User: The site on this target, an acyltransferase from Bacteroidaceae, has a tryptophan in one of its loops. How does a 68-residue minibinder sit against it?

The target sequence is MKVYEKGTIRIERNTEFASGCDFQVHGKGCLSIGEATYFNKYCMISAHQSIRIGGHCMFGPGVKIFDNNHMFSKAEGVSSKLTKGNIVIGNHCWIASDVIILKGAHIGDRCVVGAGCVISGEVPADTLVKQSQHLEYVPIYK

The starting binder is MNRFERLARRFFDLLDEMLASGEIDIEQAAELAYMFMNAESYFIRNGIDPNSEEAERLFWQMIEEELS

Computed backbone of the complex, before any changes:
């Protein structure tokens, strides 16, 4: 885990992380993780403002949690300036494999977020979030 | 980490695997996840120590029945 500048990280007891997890706190950002929460392999967290995660949560492999995004302009391309939004994840959640949680997301207690979902808004407590994927099969030749 | 917490980790690893392989769909996986999320309260209400071998055996029995 890496803390840059004056950021803070608080991890409660019995919370564990599998191999390949990369948790970073930048600037004056804060990362808080409750007790008995588990992160499977290759999860990433990048906190530039505030990410609060509850206790007794399970995170599947490859979950990514970012409270920031780079700004873009025609003059600069991808900028070092960031847009930010706090993230809150409640208690007793299961966030399945390869879910991406973006700035401003607010997930209530006892939620299940299906694999591959991208969350940027509010998810009420006791909710299953599933992604309805629509695939288009376009033949290369007629 | 206590027995119940280790059970949680093993169980959700299994759910991740079954979902990825297609053995279960997300609705089945969510039902199983909610069974675990309610398991500690269930054991306590029935006078069963959640950290006991009995609780773990009972939990796996409940899961096996749900999958059958």
């Amino acid at each position: 885990m890496k803390v840059y500048e004056k950021g803070t990280i608080r991890i409660e007891r019995n919370t564990e992380f599998a191999s390949g997890c990369d948790f970073q706190v930048h600037g004056k950002g804060c990362l808080s993780i409750g007790e008995a929460t588990y992160f499977n392999k290759y999860c990433m967290i990048s906190a530039h403002q505030s990410i609060r995660i509850g206790g007794h949560c399970m995170f599947g492999p490859g979950v990514k949690i970012f409270d920031n995004n780079h700004m873009f302009s025609k003059a600069e391309g991808v900028s070092s300036k960031l847009t930010k939004g706090n993230i809150v994840i409640g208690n007793h959640c299961w966030i399945a494999s390869d879910v991406i949680i973006l700035k401003g997301a607010h997930i209530g207690d006892r939620c299940v977020v299906g694999a591959g979902c991208v969350i940027s808004g509010e998810v009420p407590a006791d909710t299953l979030v599933k992604q309805s994927q629509h695939l288009e099969y376009v033949p290369i030749y007629k | 980490m206590n027995r119940f917490e280790r059970l949680a980790r093993r169980f959700f690893d299994l759910l991740d695997e079954m979902l990825a392989s297609g053995e279960i769909d997300i609705e089945q996986a969510a039902e199983l996840a909610y069974m675990f999320m309610n398991a500690e309260s269930y054991f306590i209400r029935n006078g069963i120590d959640p950290n006991s071998e009995e609780a773990e055996r009972l939990f796996w029995q409940m899961i096996e029945e749900e999958l059958s």

Model: Two binder helices flank that residue, the target's Trp94, and reach into the neighboring loops. All structures and outcomes here are computed predictions, untested by experiment. Each step edits the parent, meaning the best design so far.

User: What does Asp16Lys do? The binder's Asp16, in helix 1, rests against the target's Pro61.

Model: It ranks far lower, and the binder can no longer be placed reliably. A long, positive side chain probably fits poorly where a short acid sat.

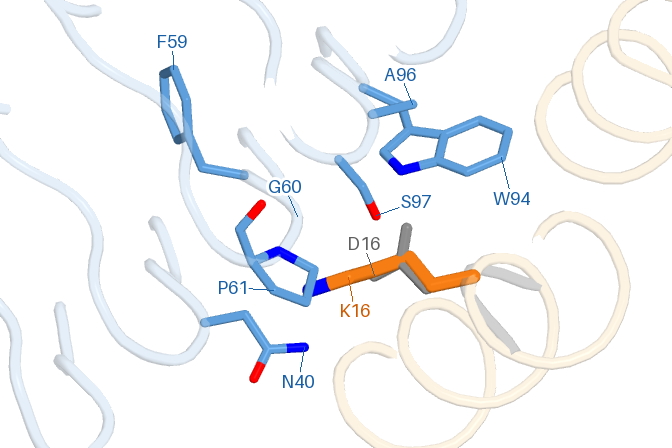
Asp16Lys laid onto the parent's pose near the target's Pro61 and Trp94, with the old side chain gray, the new one orange and target residues blue. Only one of the repeated predictions is pictured each time, with dashes for its possible hydrogen bonds; the text goes by what most predictions agree on, which may be fewer bonds.

User: And Leu15Tyr with Tyr34His? Leu15 touches the target's Trp94, while Tyr34, in helix 2, meets Val112 and hydrogen-bonds to the Arg110 backbone.

Model: The calculation strongly disfavors the pair, and the binding mode becomes uncertain. Tyrosine may crowd Trp94, or histidine may cover Val112 poorly; the effects cannot be separated.

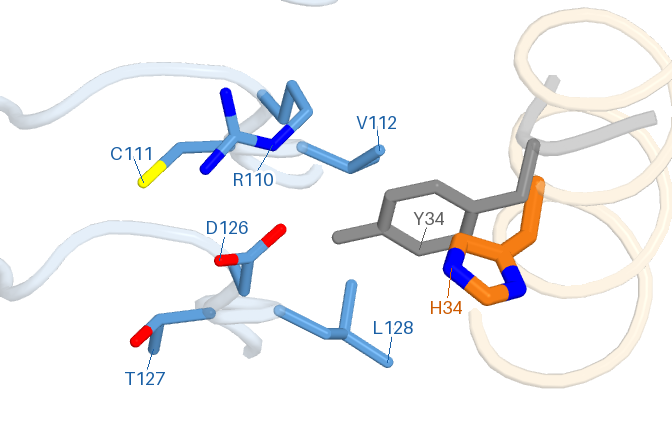
Tyr34His beside the target's Arg110 and Val112.

User: What about Asn38Asp? Asn38, in helix 2, has no stable contact with the target.

Model: This ranks higher and becomes the parent. Asp38 forms a salt bridge with the target's Arg110, so the likely benefit is a complementary charge with almost no change in shape.

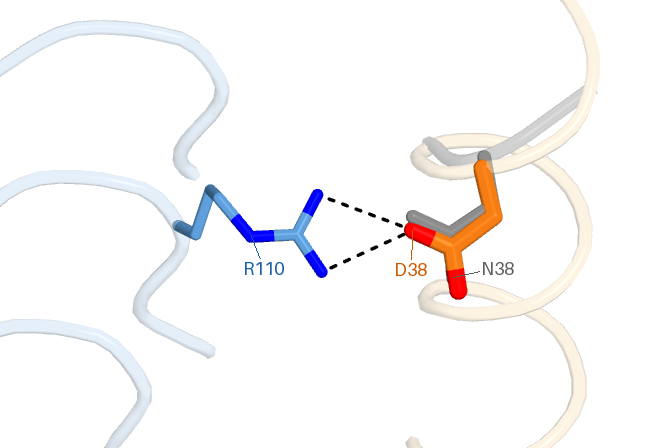
Asn38Asp with the target's Arg110.

User: How does Leu15Gln fare, replacing the leucine against the target's Trp94?

Model: It is expected to be a much weaker binder, with no dependable placement. A polar amide is presumably a poor substitute for leucine's hydrocarbon surface beside the indole ring.

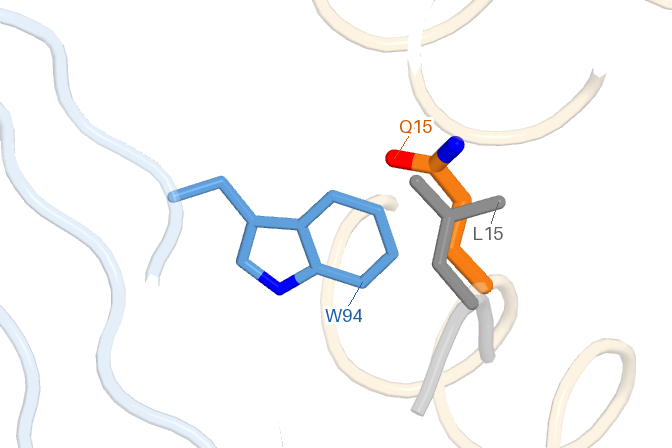
Leu15Gln beside the target's Trp94.

User: Suppose Leu15Gln comes with Phe12Ile and Asp13Met. In helix 1, Phe12 touches the target's Met58 and Trp94, and Asp13 hydrogen-bonds to Asn40.

Model: The trio ranks far lower, again without a trustworthy structure. Leu15Gln does that alone, so little can be learned about its companions.

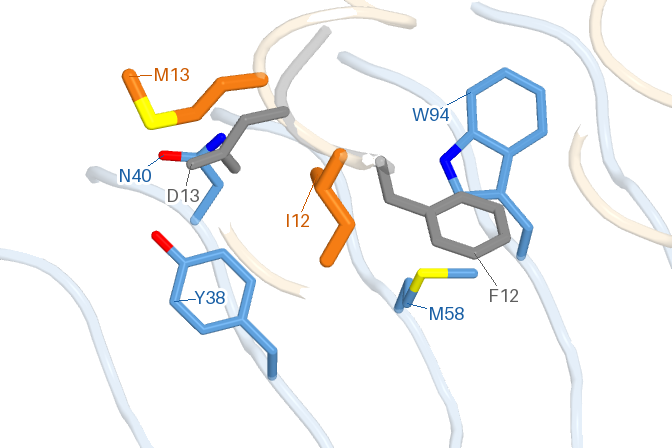
Phe12Ile and Asp13Met near the target's Asn40, Met58 and Trp94.

User: What of Glu5Tyr, Asp13Glu and Glu27Gln? Glu5, early in helix 1, touches the target's Ala36 and hydrogen-bonds to Asn14. Asp13 bonds to Asn40, and Glu27, in helix 2, forms a salt bridge with Lys130.

Model: The ranking is about level, so the parent stays. Tyr5 keeps the Ala36 contact and bonds to the Asn14 backbone, Glu13 switches to Tyr38, and Gln27 only grazes Leu128 and Lys130. These polar contacts seem adjustable, though gains could be masking losses.

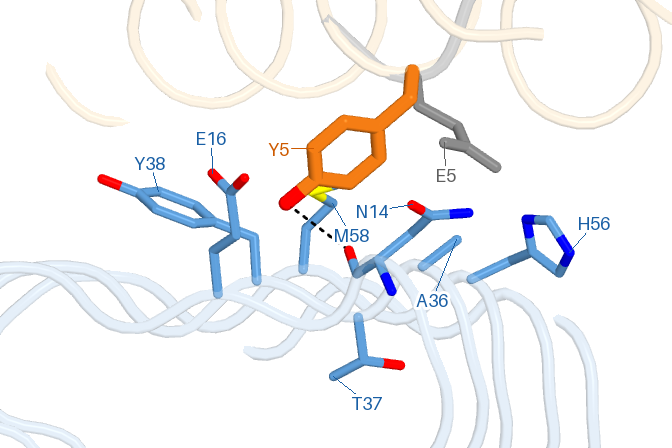
Glu5Tyr near the target's Asn14 and Ala36.

User: And Ala33Ser? Ala33, in helix 2, lies against the target's Trp94.

Model: The calculation disfavors it heavily. Ser33 still touches Trp94, but the binder's Met37 loses the target's Cys93. Burying a hydroxyl in a snug, nonpolar spot may be costly, and serine also suits helices less well.

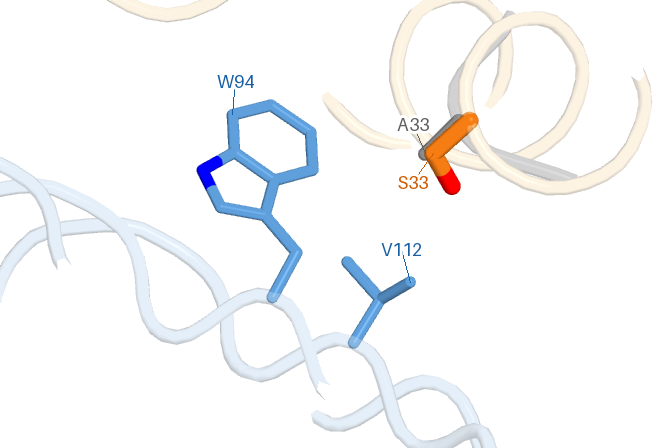
Ala33Ser with the target's Trp94 and Val112.

User: What does Asp13Asn do to the hydrogen bond with the target's Asn40?

Model: The design ranks about the same and is not kept. Asn13 preserves the bond, suggesting the charge is unnecessary. The binder's Asp38 also loses its salt bridge to Arg110, so that pairing may not be a firm one.

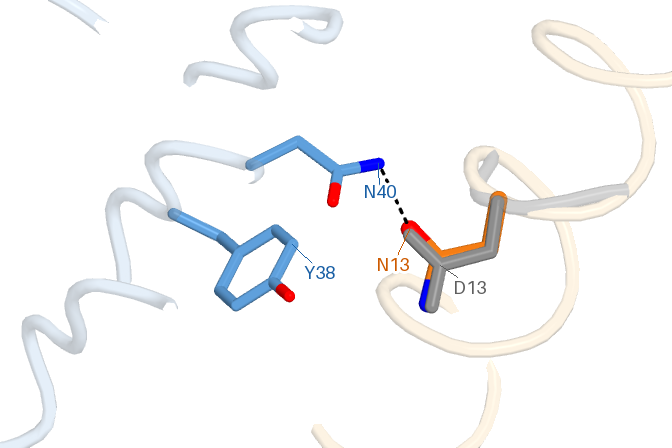
Asp13Asn near the target's Tyr38 and Asn40.

User: How about Ala33Phe, at the alanine facing the target's Trp94?

Model: A much weaker binder is expected. Phe33 reaches Val112 as well as Trp94, and the binder's Glu27 settles against Lys130. However, the binder's Glu5 loses Ala36, Met37 loses Cys93, and Asp16 loses a hydrogen bond to Trp94 present in the parent. The ring probably pushes the binder out of position.

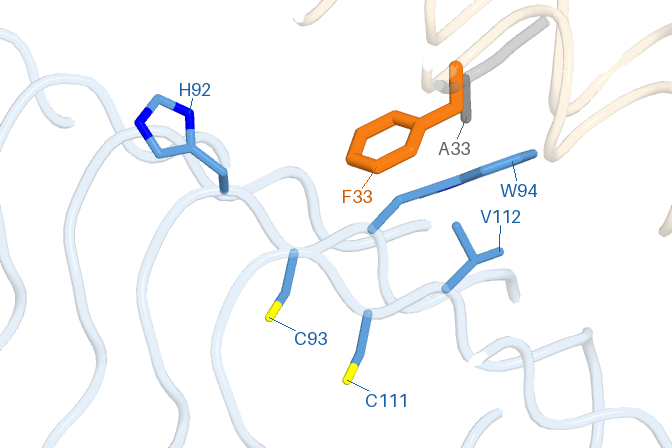
Ala33Phe among the target's Cys93, Trp94 and Val112.

User: And Phe12Trp, where the binder's phenylalanine meets the target's Met58 and Trp94?

Model: It ranks far below the parent, and no convincing complex emerges. The fused rings may be too bulky for this space, so being aromatic is not enough.

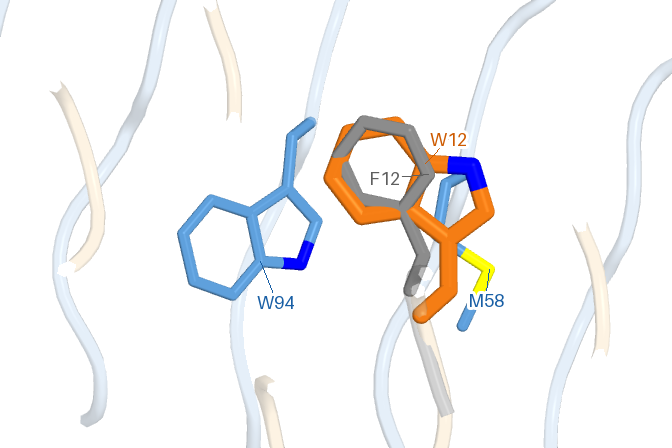
Phe12Trp with the target's Met58 and Trp94.

User: What happens with Glu5Ser, given Glu5's contacts with the target's Asn14 and Ala36?

Model: The ranking hardly moves, and the parent stays. Ser5 makes no lasting contact; elsewhere, the binder's Met37 gains His92 and Asp16 loses its Trp94 hydrogen bond. Position 5 apparently contributes little.

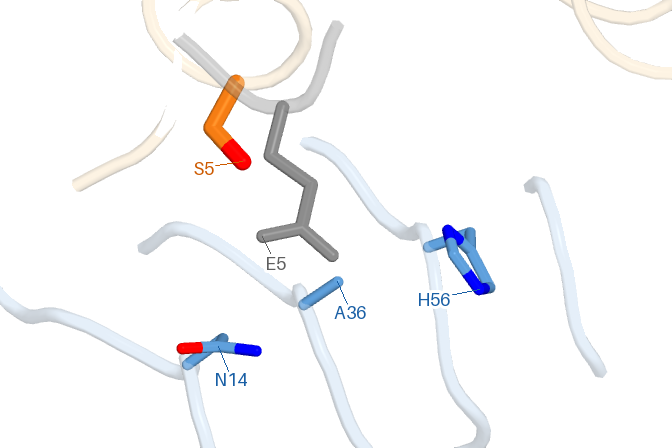
Glu5Ser near the target's Asn14 and Ala36.

User: What about Glu5Ile, Phe12Tyr and Tyr34Phe together? On the target, Glu5 meets Asn14 and Ala36, Phe12 meets Met58 and Trp94, and Tyr34 meets Val112 and the Arg110 backbone.

Model: The calculation has no clear preference, so none is kept. Ile5 and Tyr12 retain their neighbors, while Phe34 keeps Val112 without the backbone bond. The binder's Met37 gains His92, but Asp13 and Asp16 lose their hydrogen bonds and Asp38 its salt bridge. Keeping six-membered rings at 12 and 34 plausibly preserves the packing that matters.

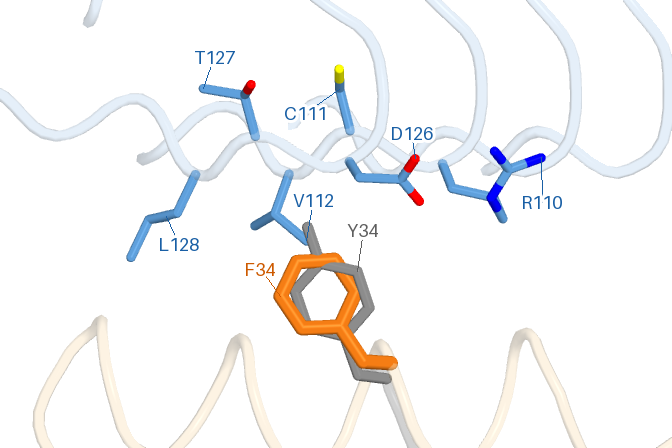
Tyr34Phe beside the target's Arg110 and Val112.

User: And Ala8Met, Asp13Glu and Asp16Glu, all in helix 1? Ala8 just brushes the target's Met58, Asp13 bonds to Asn40, and Asp16 touches Pro61 and bonds to Trp94.

Model: This set ranks far lower. Met8 still only brushes Met58, and Glu13 bonds to Tyr38. The binder's new Glu16 leaves Pro61, touches Ala96 and bonds to Trp94 and Ser97. Glu27 gains contact with Lys130, but Ile26 loses Leu128, Met37 loses Cys93 and Asp38 loses its salt bridge. The longer side chains may shift the binder, although no single edit can be blamed.

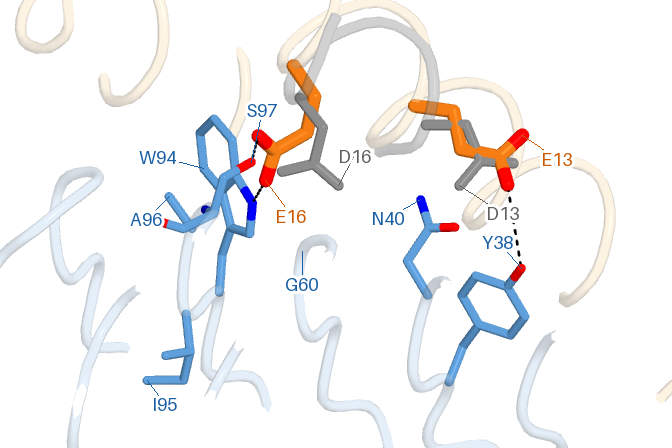
Asp16Glu and Asp13Glu near the target's Tyr38, Trp94 and Ser97.

User: How does Ala33Gln fare against the target's Trp94?

Model: It is strongly disfavored, and the binder's position becomes unclear. Taken with serine and phenylalanine, this suggests that position 33 needs to be both tiny and nonpolar.

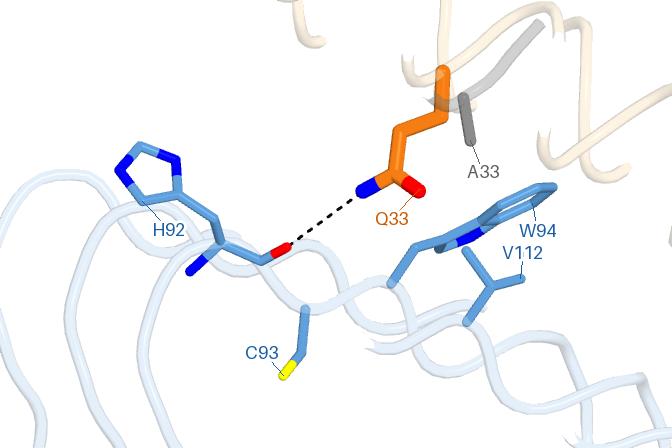
Ala33Gln near the target's Trp94 and Val112.

User: What about Glu27Asp with Met37Phe? Glu27 pairs with the target's Lys130, and Met37, in helix 2, touches Cys93 and Arg110.

Model: The result is expected to be a stronger binder and becomes the parent. Asp27 keeps the salt bridge, and Phe37 spans His92, Cys93, Arg110 and Val112. The binder's Asp16 draws against Trp94, while Ala30 loses Val112. The broad ring probably fills this patch better, but neither edit is tested alone.

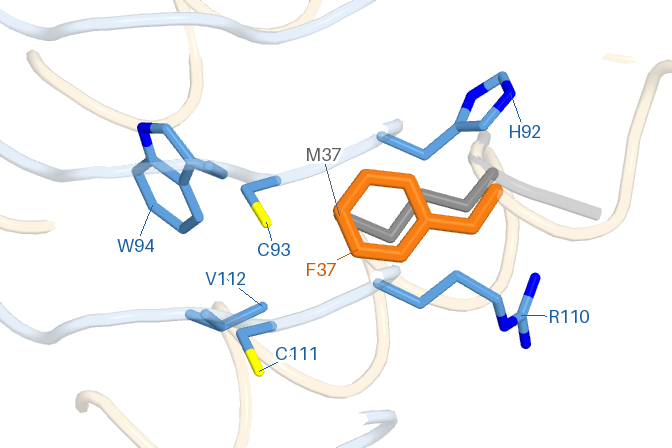
Met37Phe among the target's His92, Cys93, Arg110 and Val112.

User: And Phe12Lys, Ile26Ala and Asp38Leu? Phe12 touches the target's Met58 and Trp94, Ile26 in helix 2 covers Gly114, Leu128 and Lys130, and Asp38 pairs with Arg110.

Model: The ranking drops steeply, with no reliable complex predicted. The edits put a charge in a nonpolar spot, shrink a hydrophobic side chain and remove an ion pair; any of these could contribute.

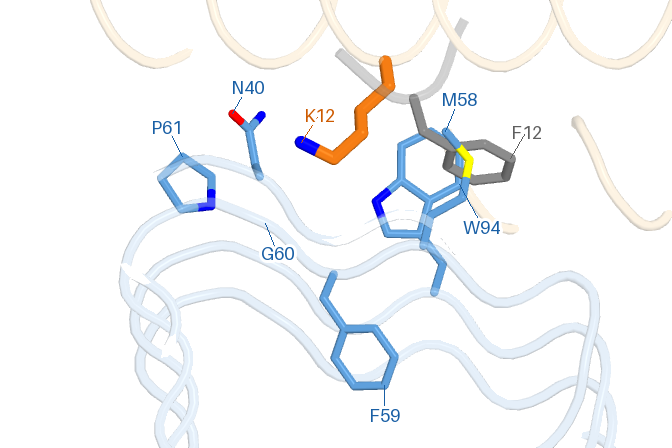
Phe12Lys near the target's Met58 and Trp94.

User: What do Glu5Asp, Asp13Thr and Ser41Ala do? Glu5 meets the target's Asn14 and Ala36, Asp13 bonds to Asn40, and Ser41, in helix 2, has no stable contact.

Model: The calculation favors them, and they are carried forward. Asp5 only skims Asn14, Ala36 and His56, Thr13 skims Tyr38 and Asn40, and Ala41 stays clear of the target. The contacts do not explain the gain. Alanine may steady the helix, but that is a guess.

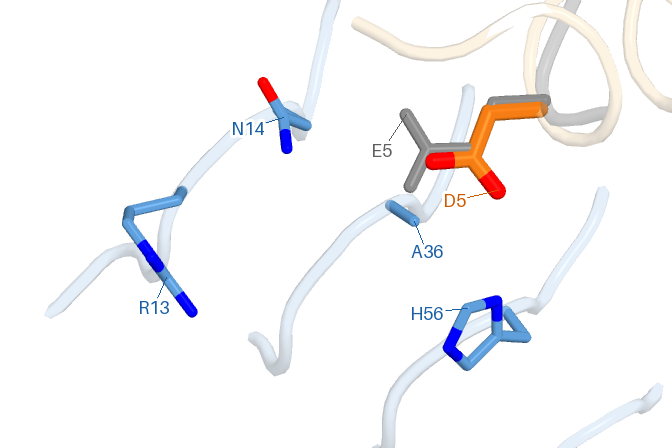
Glu5Asp near the target's Asn14, Ala36 and His56.

User: How about Leu14Asp in helix 1 with Ala39Ser in helix 2? Neither original residue holds a contact with the target.

Model: The pair ranks about even with the parent and is not kept. Neither new residue engages the target, which probably explains the tolerance, although the binder's Asp16 gains a hydrogen bond to the Ser97 backbone.

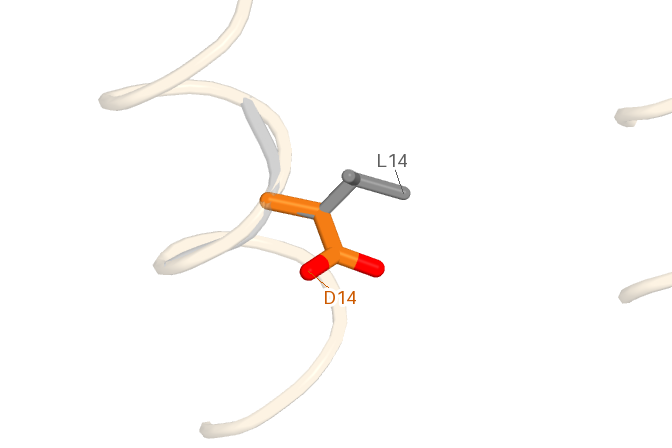
Leu14Asp, with no target residue close enough to be drawn.

User: Which design is best overall?

Model: The one carrying Glu5Asp, Asp13Thr, Glu27Asp, Met37Phe, Asn38Asp and Ser41Ala. It ranks far higher than the start, and its interface is predicted with confidence.

Its sequence is MNRFDRLARRFFTLLDEMLASGEIDIDQAAELAYMFFDAEAYFIRNGIDPNSEEAERLFWQMIEEELS

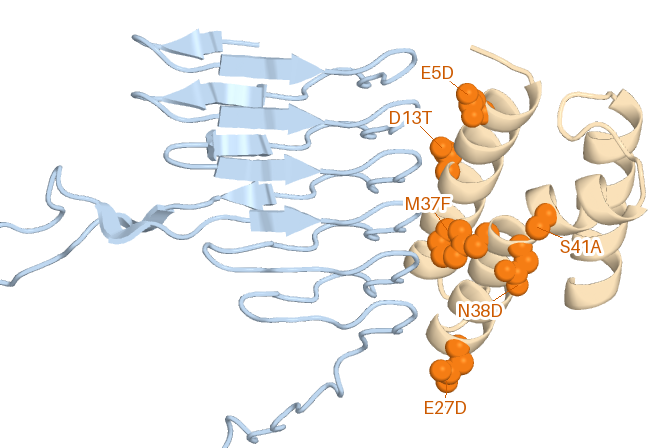
The whole final complex, with the target pale blue, the binder pale orange and side chains that differ from the start as orange spheres.

User: So what does this target want from a binder?

Model: The predictions favor a close, mostly nonpolar enclosure of the target's Trp94, formed by the binder's Phe12, Leu15, Leu19, Ala29 and Ala33. Position 12 suits a six-membered aromatic ring, 15 leucine and 33 alanine. Beside them, the short Asp16 touches Pro61 and hydrogen-bonds to Trp94.

Along helix 2, the favored design has aromatic rings at 34 and 37 over the target's Val112 and Arg110, and nonpolar Ile26 and Ala30 against Leu128. Acids at 27 and 38 complement the target's Lys130 and Arg110, though those salt bridges seem less essential than the packing. The binder's Arg9 pairs with the target's Glu16, but like Leu19, Ala29 and Ala30 it is never varied. Binder positions 5 and 13 accept varied side chains.

The predictions argue against tryptophan at 12, glutamine at 15, lysine at 16, and anything larger or more polar than alanine at 33. Extra contacts are not favored for their own sake when they disturb the fit around Trp94.